# Designing a nanobody against a thioredoxin family protein

The target is a thioredoxin family protein from *Azovibrio restrictus*, or possibly one domain of it: MDACSAPPRFRVFCLCAEWCATCREFQPLFERVAARHDQVDFHWVDVETHGDWADALDIETFPTLAVFQDELVLHYGPTYPKELVYVRTLETLLALDAEAARAYVDQDPQRLAWQQAADVEALRGYGRQLAAG

The starting nanobody, numbered sequentially rather than by an antibody scheme: QVQLQESGGGLVQAGGSLRLSCAASGSTSSIYTMGWYRQAPGKEREQVAGIRRRGRTKYADSVKGRFTISRDNDTVYLQMNSLKPEDTAVYYCAAREPGTYENPEPTYYWGQGTQVTVSS

In silico complex, binder last:
């Protein structure tokens, strides 16, 4: 069925603001981890400066991490800004193939709800803009 | 800590206008959203309007088209036009800090409230 499929593409957003001390502390870790995963698209998003689409997001907690495999959101919510926890969580998600990722989402009501969230759709739209580039 | 100082309330005839002001002071660097809430006797406090640092606004349906929120740095204003008796309430300025991974709930700071009374 998927014999000719391209491998899944991952995109990771960190939603933050420059005035947030935890964000400034986390950013170097986010960048170091991004450097170790050159086939994954990492984007640091400052919600104060990233234009109208970011302005529509209703972020209650900083930093917030979003991890996508293609259009499927695998994680959307607060991130623990300590290296061991962040890397373990992220790399577990990045190891999922398309079938495993679908199962991972389908088995959890919260992950299913994220697929319908307005904030997630805004991030998908931004991701599509970046790909069209 | 953040302190909020409100002004501009009072008594006005129906159809009239009032302008509320709220100045934030103290440790304001992490304030993301400011806005106005109101509470009428016997009712729950409700959000009237909110505004973010970059100016995105949000309004209760009951005030859309009549009220305008604006922000200049750490001072927020509420222009209230075409006032109705049902707008009578104590109006509270609020400021919101976002949550963190350790404390995911946002922190709110409140002003003392200012009375708005709209007579028929």
């Amino acid at each position: 069925m998927d014999a000719c499929s391209a491998p899944p593409r991952f995109r990771v957003f960190c939603l933050c603001a420059e005035w947030c001390a935890t964000c400034r502390e986390f950013q170097p870790l986010f960048e170091r981890v991004a450097a170790r995963h050159d086939q994954v698209d990492f984007h640091w998003v400052d919600v104060e400066t990233h234009g109208d689409w970011a302005d529509a997001l209703d972020i209650e907690t900083f930093p917030t991490l979003a991890v996508f495999q293609d259009e499927l959101v695998l994680h959307y919510g607060p991130t623990y800004p300590k290296e061991l926890v962040y890397v373990r969580t992220l790399e577990t998600l990045l190891a999922l193939d398309a079938e495993a990722a679908r199962a991972y989402v389908d088995q959890d009501p919260q992950r299913l709800a994220w697929q319908q969230a307005a904030d997630v759709e805004a991030l998908r739209g931004y991701g599509r803009q970046l790909a069209a580039g | 800590q953040v302190q909020l100082q409100e002004s501009g309330g009072g008594l006005v005839q129906a159809g009239g206008s009032l302008r509320l002001s709220c100045a934030a002071s103290g440790s304001t660097s992490s304030i993301y959203t400011m806005g106005w809430y109101r509470q009428a006797p016997g009712k729950e406090r409700e959000q009237v309007a909110g505004i973010r640092r970059r100016g995105r606004t949000k309004y209760a349906d009951s005030v859309k088209g009549r009220f305008t929120i604006s922000r200049d740095n750490d001072t927020v204003y509420l222009q209230m036009n075409s006032l109705k008796p049902e707008d009578t309430a104590v109006y509270y300025c609020a400021a919101r800090e976002p949550g963190t991974y350790e404390n995911p709930e946002p922190t709110y700071y409140w002003g003392q409230g200012t009375q708005v009374t709209v007579s028929s």

All structures and changes in binding described here are computed predictions, and none has been confirmed by measurement.

## S29G, S30N and G99R

With S29G and S30N in CDR1 and G99R in CDR3, the modelled interface improves over the starting design. Binder G99 already forms backbone hydrogen bonds with target loop residues E60 and F62. Arginine keeps these, adds a salt bridge to E60 and packs against E60 and T61. G29, like the serine it replaces, only grazes target W19, while N30 gives up packing on that ring for light contact.

The new charge pair is a plausible source of the gain, although the changes are not tested separately. This variant becomes the reference.

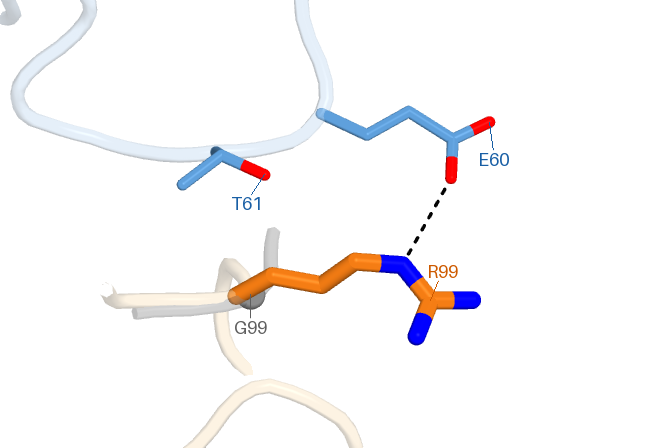
G99R beside target E60 and T61, with the old side chain in gray, the new one in orange and target residues in blue. In every panel, a dashed line is a polar contact in that particular model; only those that persist from model to model count as bonds in the text.

## R52G and P98S

The calculation strongly disfavors R52G in CDR2 combined with P98S in CDR3, and finds no reliable binding pose. In the reference, binder R52 forms a salt bridge with target D58 and hydrogen bonds to the backbone of L57 and I59. Binder P98 rests on target W19 and F62. Glycine removes the charged anchor and serine puts a polar group against aromatic rings, so either could be responsible.

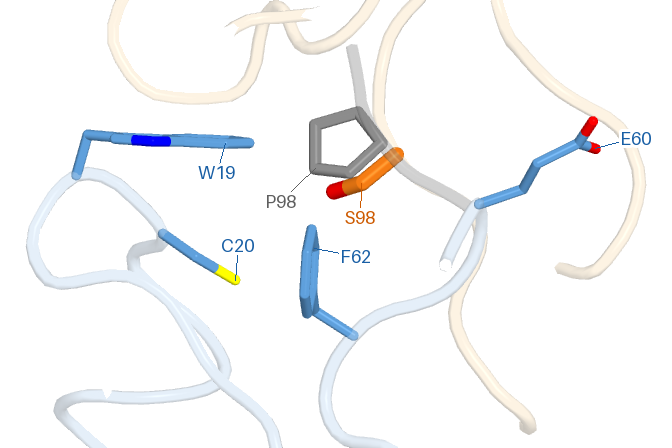
P98S with target W19, C20, E60 and F62.

## N30G and R99G

Placing glycine at binder positions 30 and 99 makes the modelled interface deteriorate. G99 retains the backbone hydrogen bonds but loses the salt bridge to target E60 and the packing on E60 and T61. Position 30 has only faint contacts to lose, which suggests that the missing arginine matters more. The reference stands.

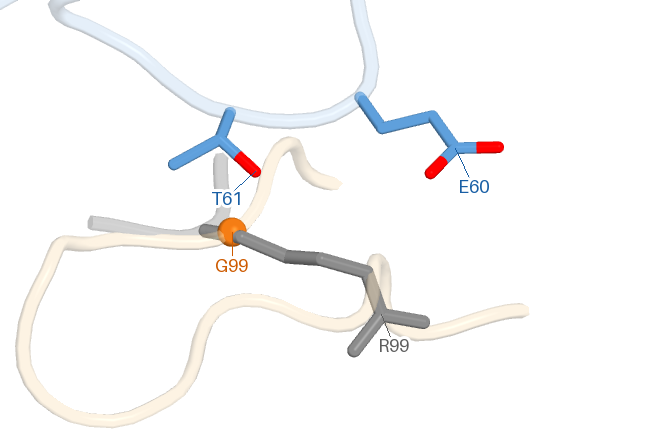
R99G next to target E60 and T61.

## R54Y and R96K

R54Y in CDR2 together with R96K in CDR3 is disfavored by the calculation. Tyrosine still packs on target E48 and also reaches W19, but it lacks the arginine's hydrogen bond to the E48 backbone. K96 preserves the salt bridge to target E60. Elsewhere, binder R56 finds new backbone partners, while binder E102 loses its hydrogen bond to target Y80. The bulky ring may shift the fit, but this pair cannot establish that.

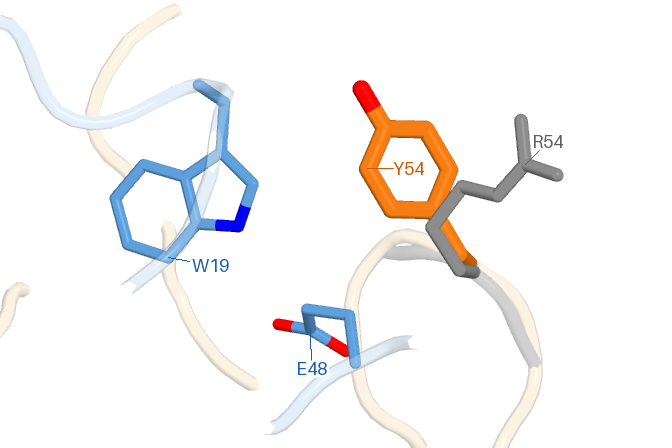
R54Y near target W19 and E48, with the old binder laid onto the new pose.

## P98V and R99I

The modelled interface deteriorates when CDR3 takes on P98V and R99I. Valine covers target W19 and F62 as proline does. Isoleucine keeps the backbone hydrogen bonds and the packing on target E60 and T61, but cannot form a salt bridge. Binder E102 also leaves target Y80 and approaches the like-charged E25. Hydrophobic packing alone seems a poor substitute for the charge at 99, though losing proline's rigidity could contribute.

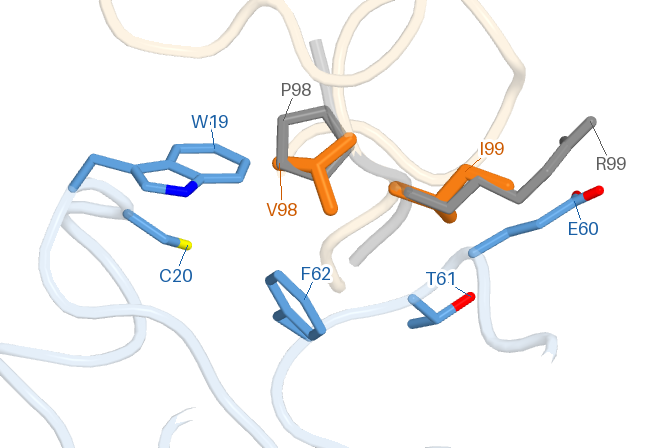
R99I and P98V with target W19, C20, E60, T61 and F62.

## R56L, R99Y and Y101F

Combining R56L in CDR2 with R99Y and Y101F in CDR3 is heavily disfavored, and no dependable pose emerges. In the reference, binder R56 packs on target D58 and hydrogen bonds to the A56 backbone, R99 pairs with target E60, and Y101 lies on target P78, T79 and Y80. Phenylalanine keeps the ring, so removing positive charge from an acidic surface is the likelier cause.

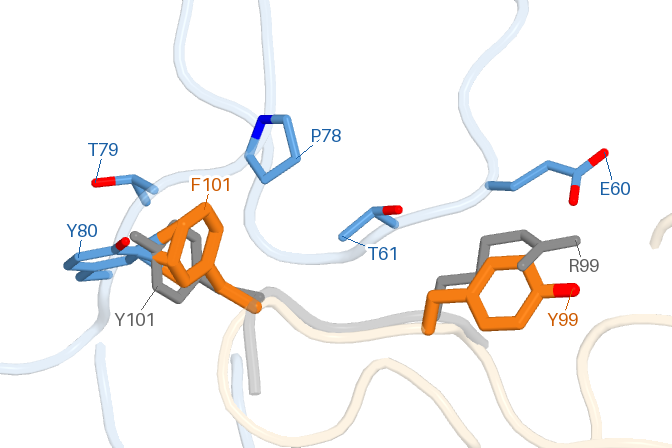
R99Y and Y101F with target E60, T61, P78, T79 and Y80.

## R54G

R54G alone leaves the modelled interface about as good as before. The binder's arginine packs on target E48 and hydrogen bonds to its backbone, whereas glycine hardly reaches it. A visible contact can thus contribute little, perhaps because holding a long, flexible side chain in place offsets the benefit. Position 54 appears not to need arginine, but the change offers no gain and is not kept.

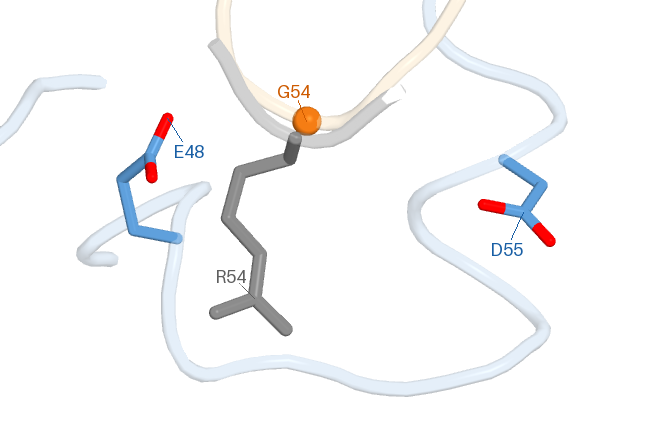
R54G near target E48 and D55.

## R56K, R96Y and T100N

The calculation weighs heavily against R56K in CDR2 with R96Y and T100N in CDR3, yielding no trustworthy pose. Lysine keeps the charge near target D58, though with less hydrogen-bonding capacity than arginine. Binder T100 only brushes target T22, T61 and F62 in the reference. R96Y is the most suspect change, since it replaces a salt-bridge partner of target E60 with a bulky, neutral ring.

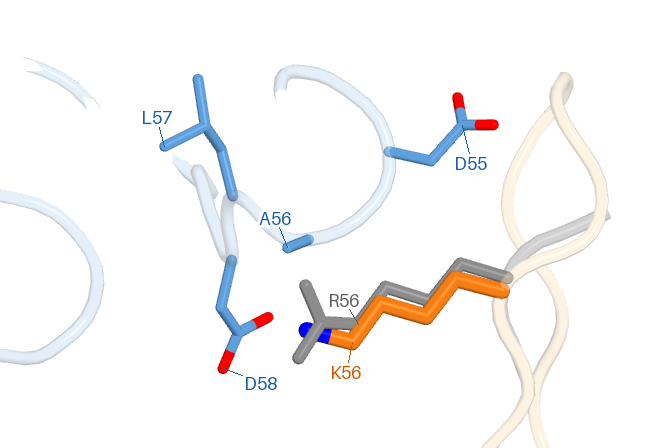
R56K with target D55, A56, L57 and D58.

## P98A and E102G

With P98A and E102G in CDR3, the modelled interface deteriorates. Alanine still packs on target W19 and F62. Glycine at 102, however, gives up both the hydrogen bond and the packing with target Y80, and neighboring binder Y101 loses its packing on target T79. These losses may explain the result, and both changes could also make the loop floppier.

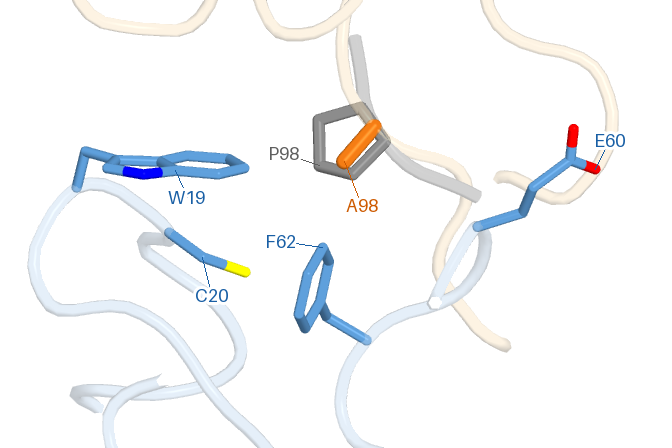
P98A with target W19, C20, E60 and F62.

## Y32F and Y101M

Y32F in CDR1 paired with Y101M in CDR3 is disfavored by the calculation. Without the hydroxyl, binder position 32 loses its hydrogen bond to the target I59 backbone, but it stays on W19 and F62 and adds packing on E60. Methionine covers target P78, T79 and Y80 as tyrosine does, while binder E102 loses its hydrogen bond to Y80. The contacts do not show which change costs more.

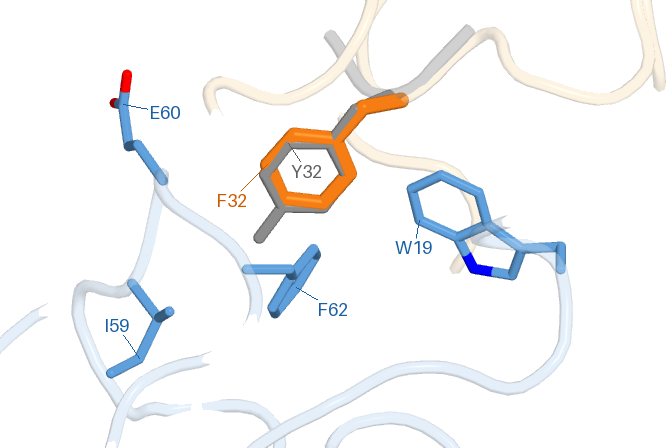
Y32F with target W19, I59, E60 and F62.

## N30S and R53S

The modelled interface deteriorates sharply with N30S in CDR1 and R53S in CDR2, leaving no credible pose. Binder R53 does double duty in the reference, packing on target W19 and forming a salt bridge with E48. Serine is too short and uncharged to replace it. Since N30 makes only light contacts and the starting design docks with serine there, R53S is the more probable cause.

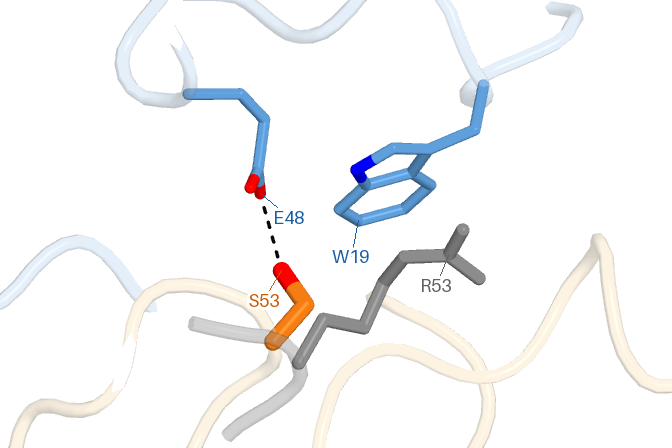
R53S beside target W19 and E48.

## Y32L

The single CDR1 change Y32L is favored by the calculation. Tyrosine packs on target W19 and F62 and hydrogen bonds to the I59 backbone. Leucine gives up that bond and packs on W19 and E60, while binder R99 stops packing on E60.

The contacts alone do not explain the gain, but a smaller, branched side chain may fit this space more comfortably. The hydroxyl's bond is evidently dispensable, so its loss is a weak explanation for the earlier Y32F and Y101M result. The L32 variant becomes the reference.

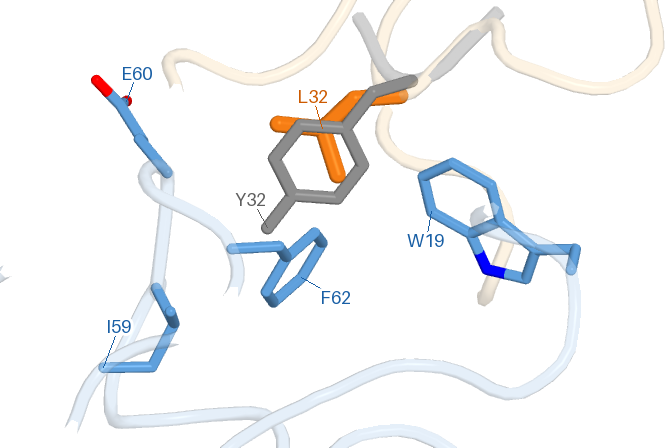
Y32L with target W19, I59, E60 and F62.

## L32D and E102P

L32D in CDR1 with E102P in CDR3 is strongly disfavored, and the binder has no convincing pose. Aspartate would put a negative charge where leucine packs on target W19 and the acidic E60, inviting both repulsion and a cost for shedding water. Proline cannot reproduce the glutamate's hydrogen bond to target Y80 and may distort the loop. Either change could account for the result.

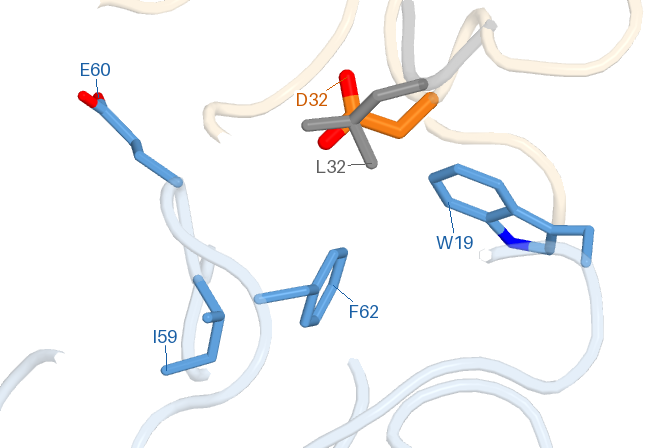
L32D with target W19, I59, E60 and F62.

## R96K and P106H

When R96K and P106H enter CDR3 together, the modelled interface improves. Lysine maintains the salt bridge to target E60. Binder P106 has no lasting target contact in the reference, whereas histidine packs on E60 and hydrogen bonds to it. Binder R99 also gains a hydrogen bond to target T61.

The extra partner for E60 plausibly explains the gain, though R96K also appears in an earlier disfavored pair and its own effect remains unresolved. Both changes pass into the new reference.

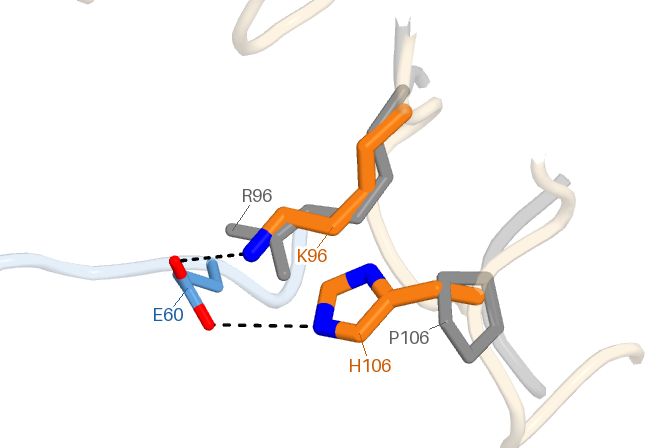
R96K and P106H around target E60.

## L32Y and R99G

Restoring the starting residues with L32Y and R99G makes the modelled interface deteriorate greatly. Binder L32 in this reference packs on target W19, E60 and F62, and tyrosine loses the E60 contact. G99 keeps only its backbone hydrogen bonds, without the salt bridge to target E60 or the contacts with T61. The result agrees with the isolated preference for leucine and again suggests that the charge at 99 is useful.

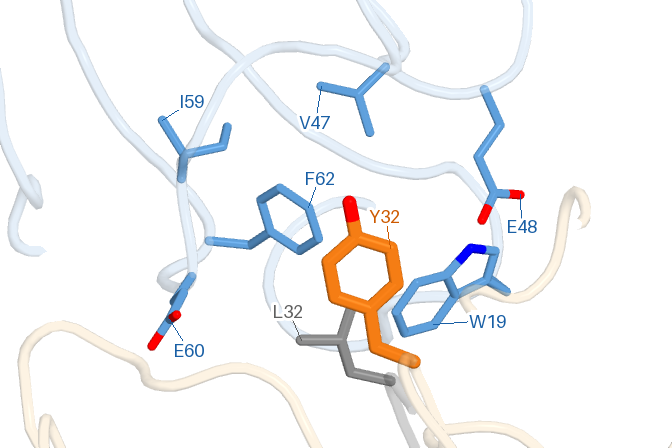
L32Y with target W19, V47, E48, I59, E60 and F62.

## I31E

On its own, I31E in CDR1 is strongly disfavored by the calculation. Isoleucine only skims target W19, and glutamate actually packs against it. Binder R53 gains a salt bridge to target E48, but L32 loses its packing on target E60 and R52 its hydrogen bond to the I59 backbone. These mixed shifts hardly explain so large a penalty. An added acid may be unwelcome near this acidic surface, or isoleucine may help shape CDR1.

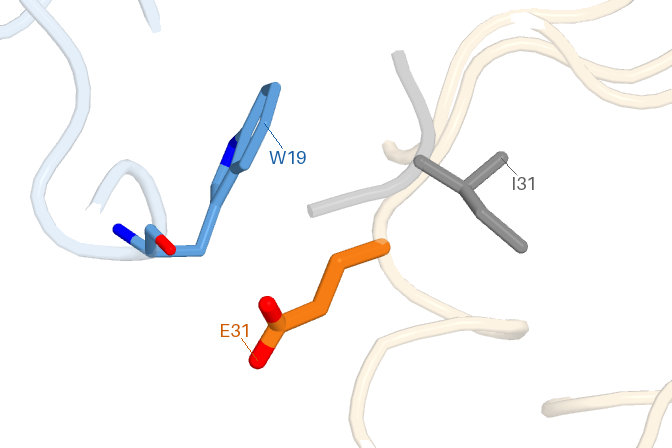
I31E beside target W19, with the old binder laid onto the new pose.

## H106E

The modelled interface deteriorates with H106E in CDR3. Histidine's hydrogen bond and packing with target E60 disappear, and the new glutamate sits close to that same negative charge. As this is a single change, it ties the loss to position 106, where a hydrogen-bond donor apparently suits E60 better than another acid does.

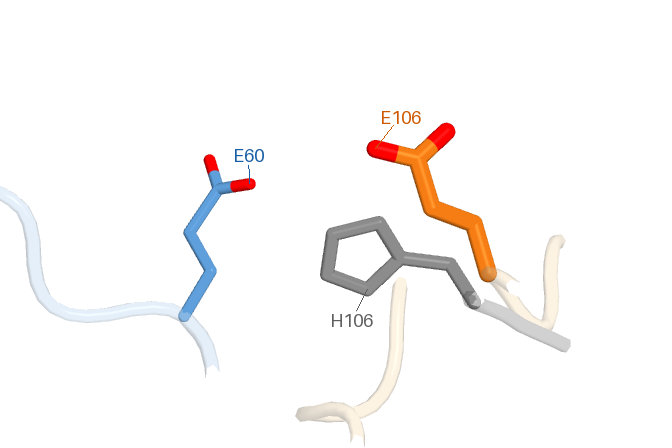
H106E next to target E60.

## N30D, I31L and Y101N

The calculation disfavors N30D and I31L in CDR1 combined with Y101N in CDR3. D30 gains a hydrogen bond to the target A21 backbone, and L31 touches target W19 as lightly as isoleucine does. N101 packs on target T79 and P81 but leaves P78 and Y80, and binder E102 loses its hold on Y80 too. The smaller side chain probably covers this patch less well, although the added acid at 30 may share the blame.

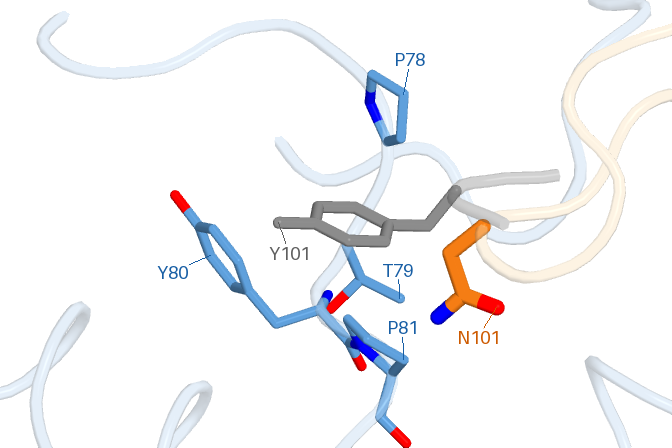
Y101N with target P78, T79, Y80 and P81.

## What this target wants from a binder

The best design carries S29G, S30N, Y32L, R96K, G99R and P106H. The calculation favors it greatly over the start and models its interface with confidence.

Its sequence is: QVQLQESGGGLVQAGGSLRLSCAASGSTGNILTMGWYRQAPGKEREQVAGIRRRGRTKYADSVKGRFTISRDNDTVYLQMNSLKPEDTAVYYCAAKEPRTYENPEHTYYWGQGTQVTVSS

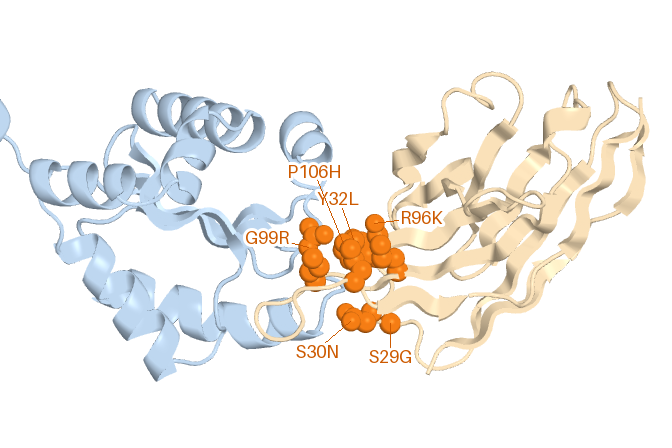
The whole final complex, with the target in pale blue, the binder in pale orange and side chains that differ from the start as orange spheres.

The predictions favor positive charges and hydrogen-bond donors facing the target's acids. Target E60 is central, forming salt bridges with binder K96 and R99 and a hydrogen bond with H106. The backbone at binder position 99 pairs with target E60 and F62 whether the residue is glycine, isoleucine or arginine. In CDR2, binder R52, R56 and K58 engage the acidic patch made by target E48, D55 and D58, while R54 appears dispensable.

Against target W19 and F62, the predictions favor compact nonpolar side chains, with leucine preferred to tyrosine at binder position 32 and proline retained at 98. The long side chain of binder R53 also covers W19. At target P78 to Y80, the favored designs keep the ring of binder Y101 and the hydrogen bond from E102. Support for the residues at 52, 53, 56, 96, 98, 99, 101 and 102 comes from combined changes, so their individual importance is inferred.

The calculation argues against acids at binder positions 31 and 106, and probably at 32. It also disfavors the combinations that strip positive charge from 52, 53, 56, 96 or 99.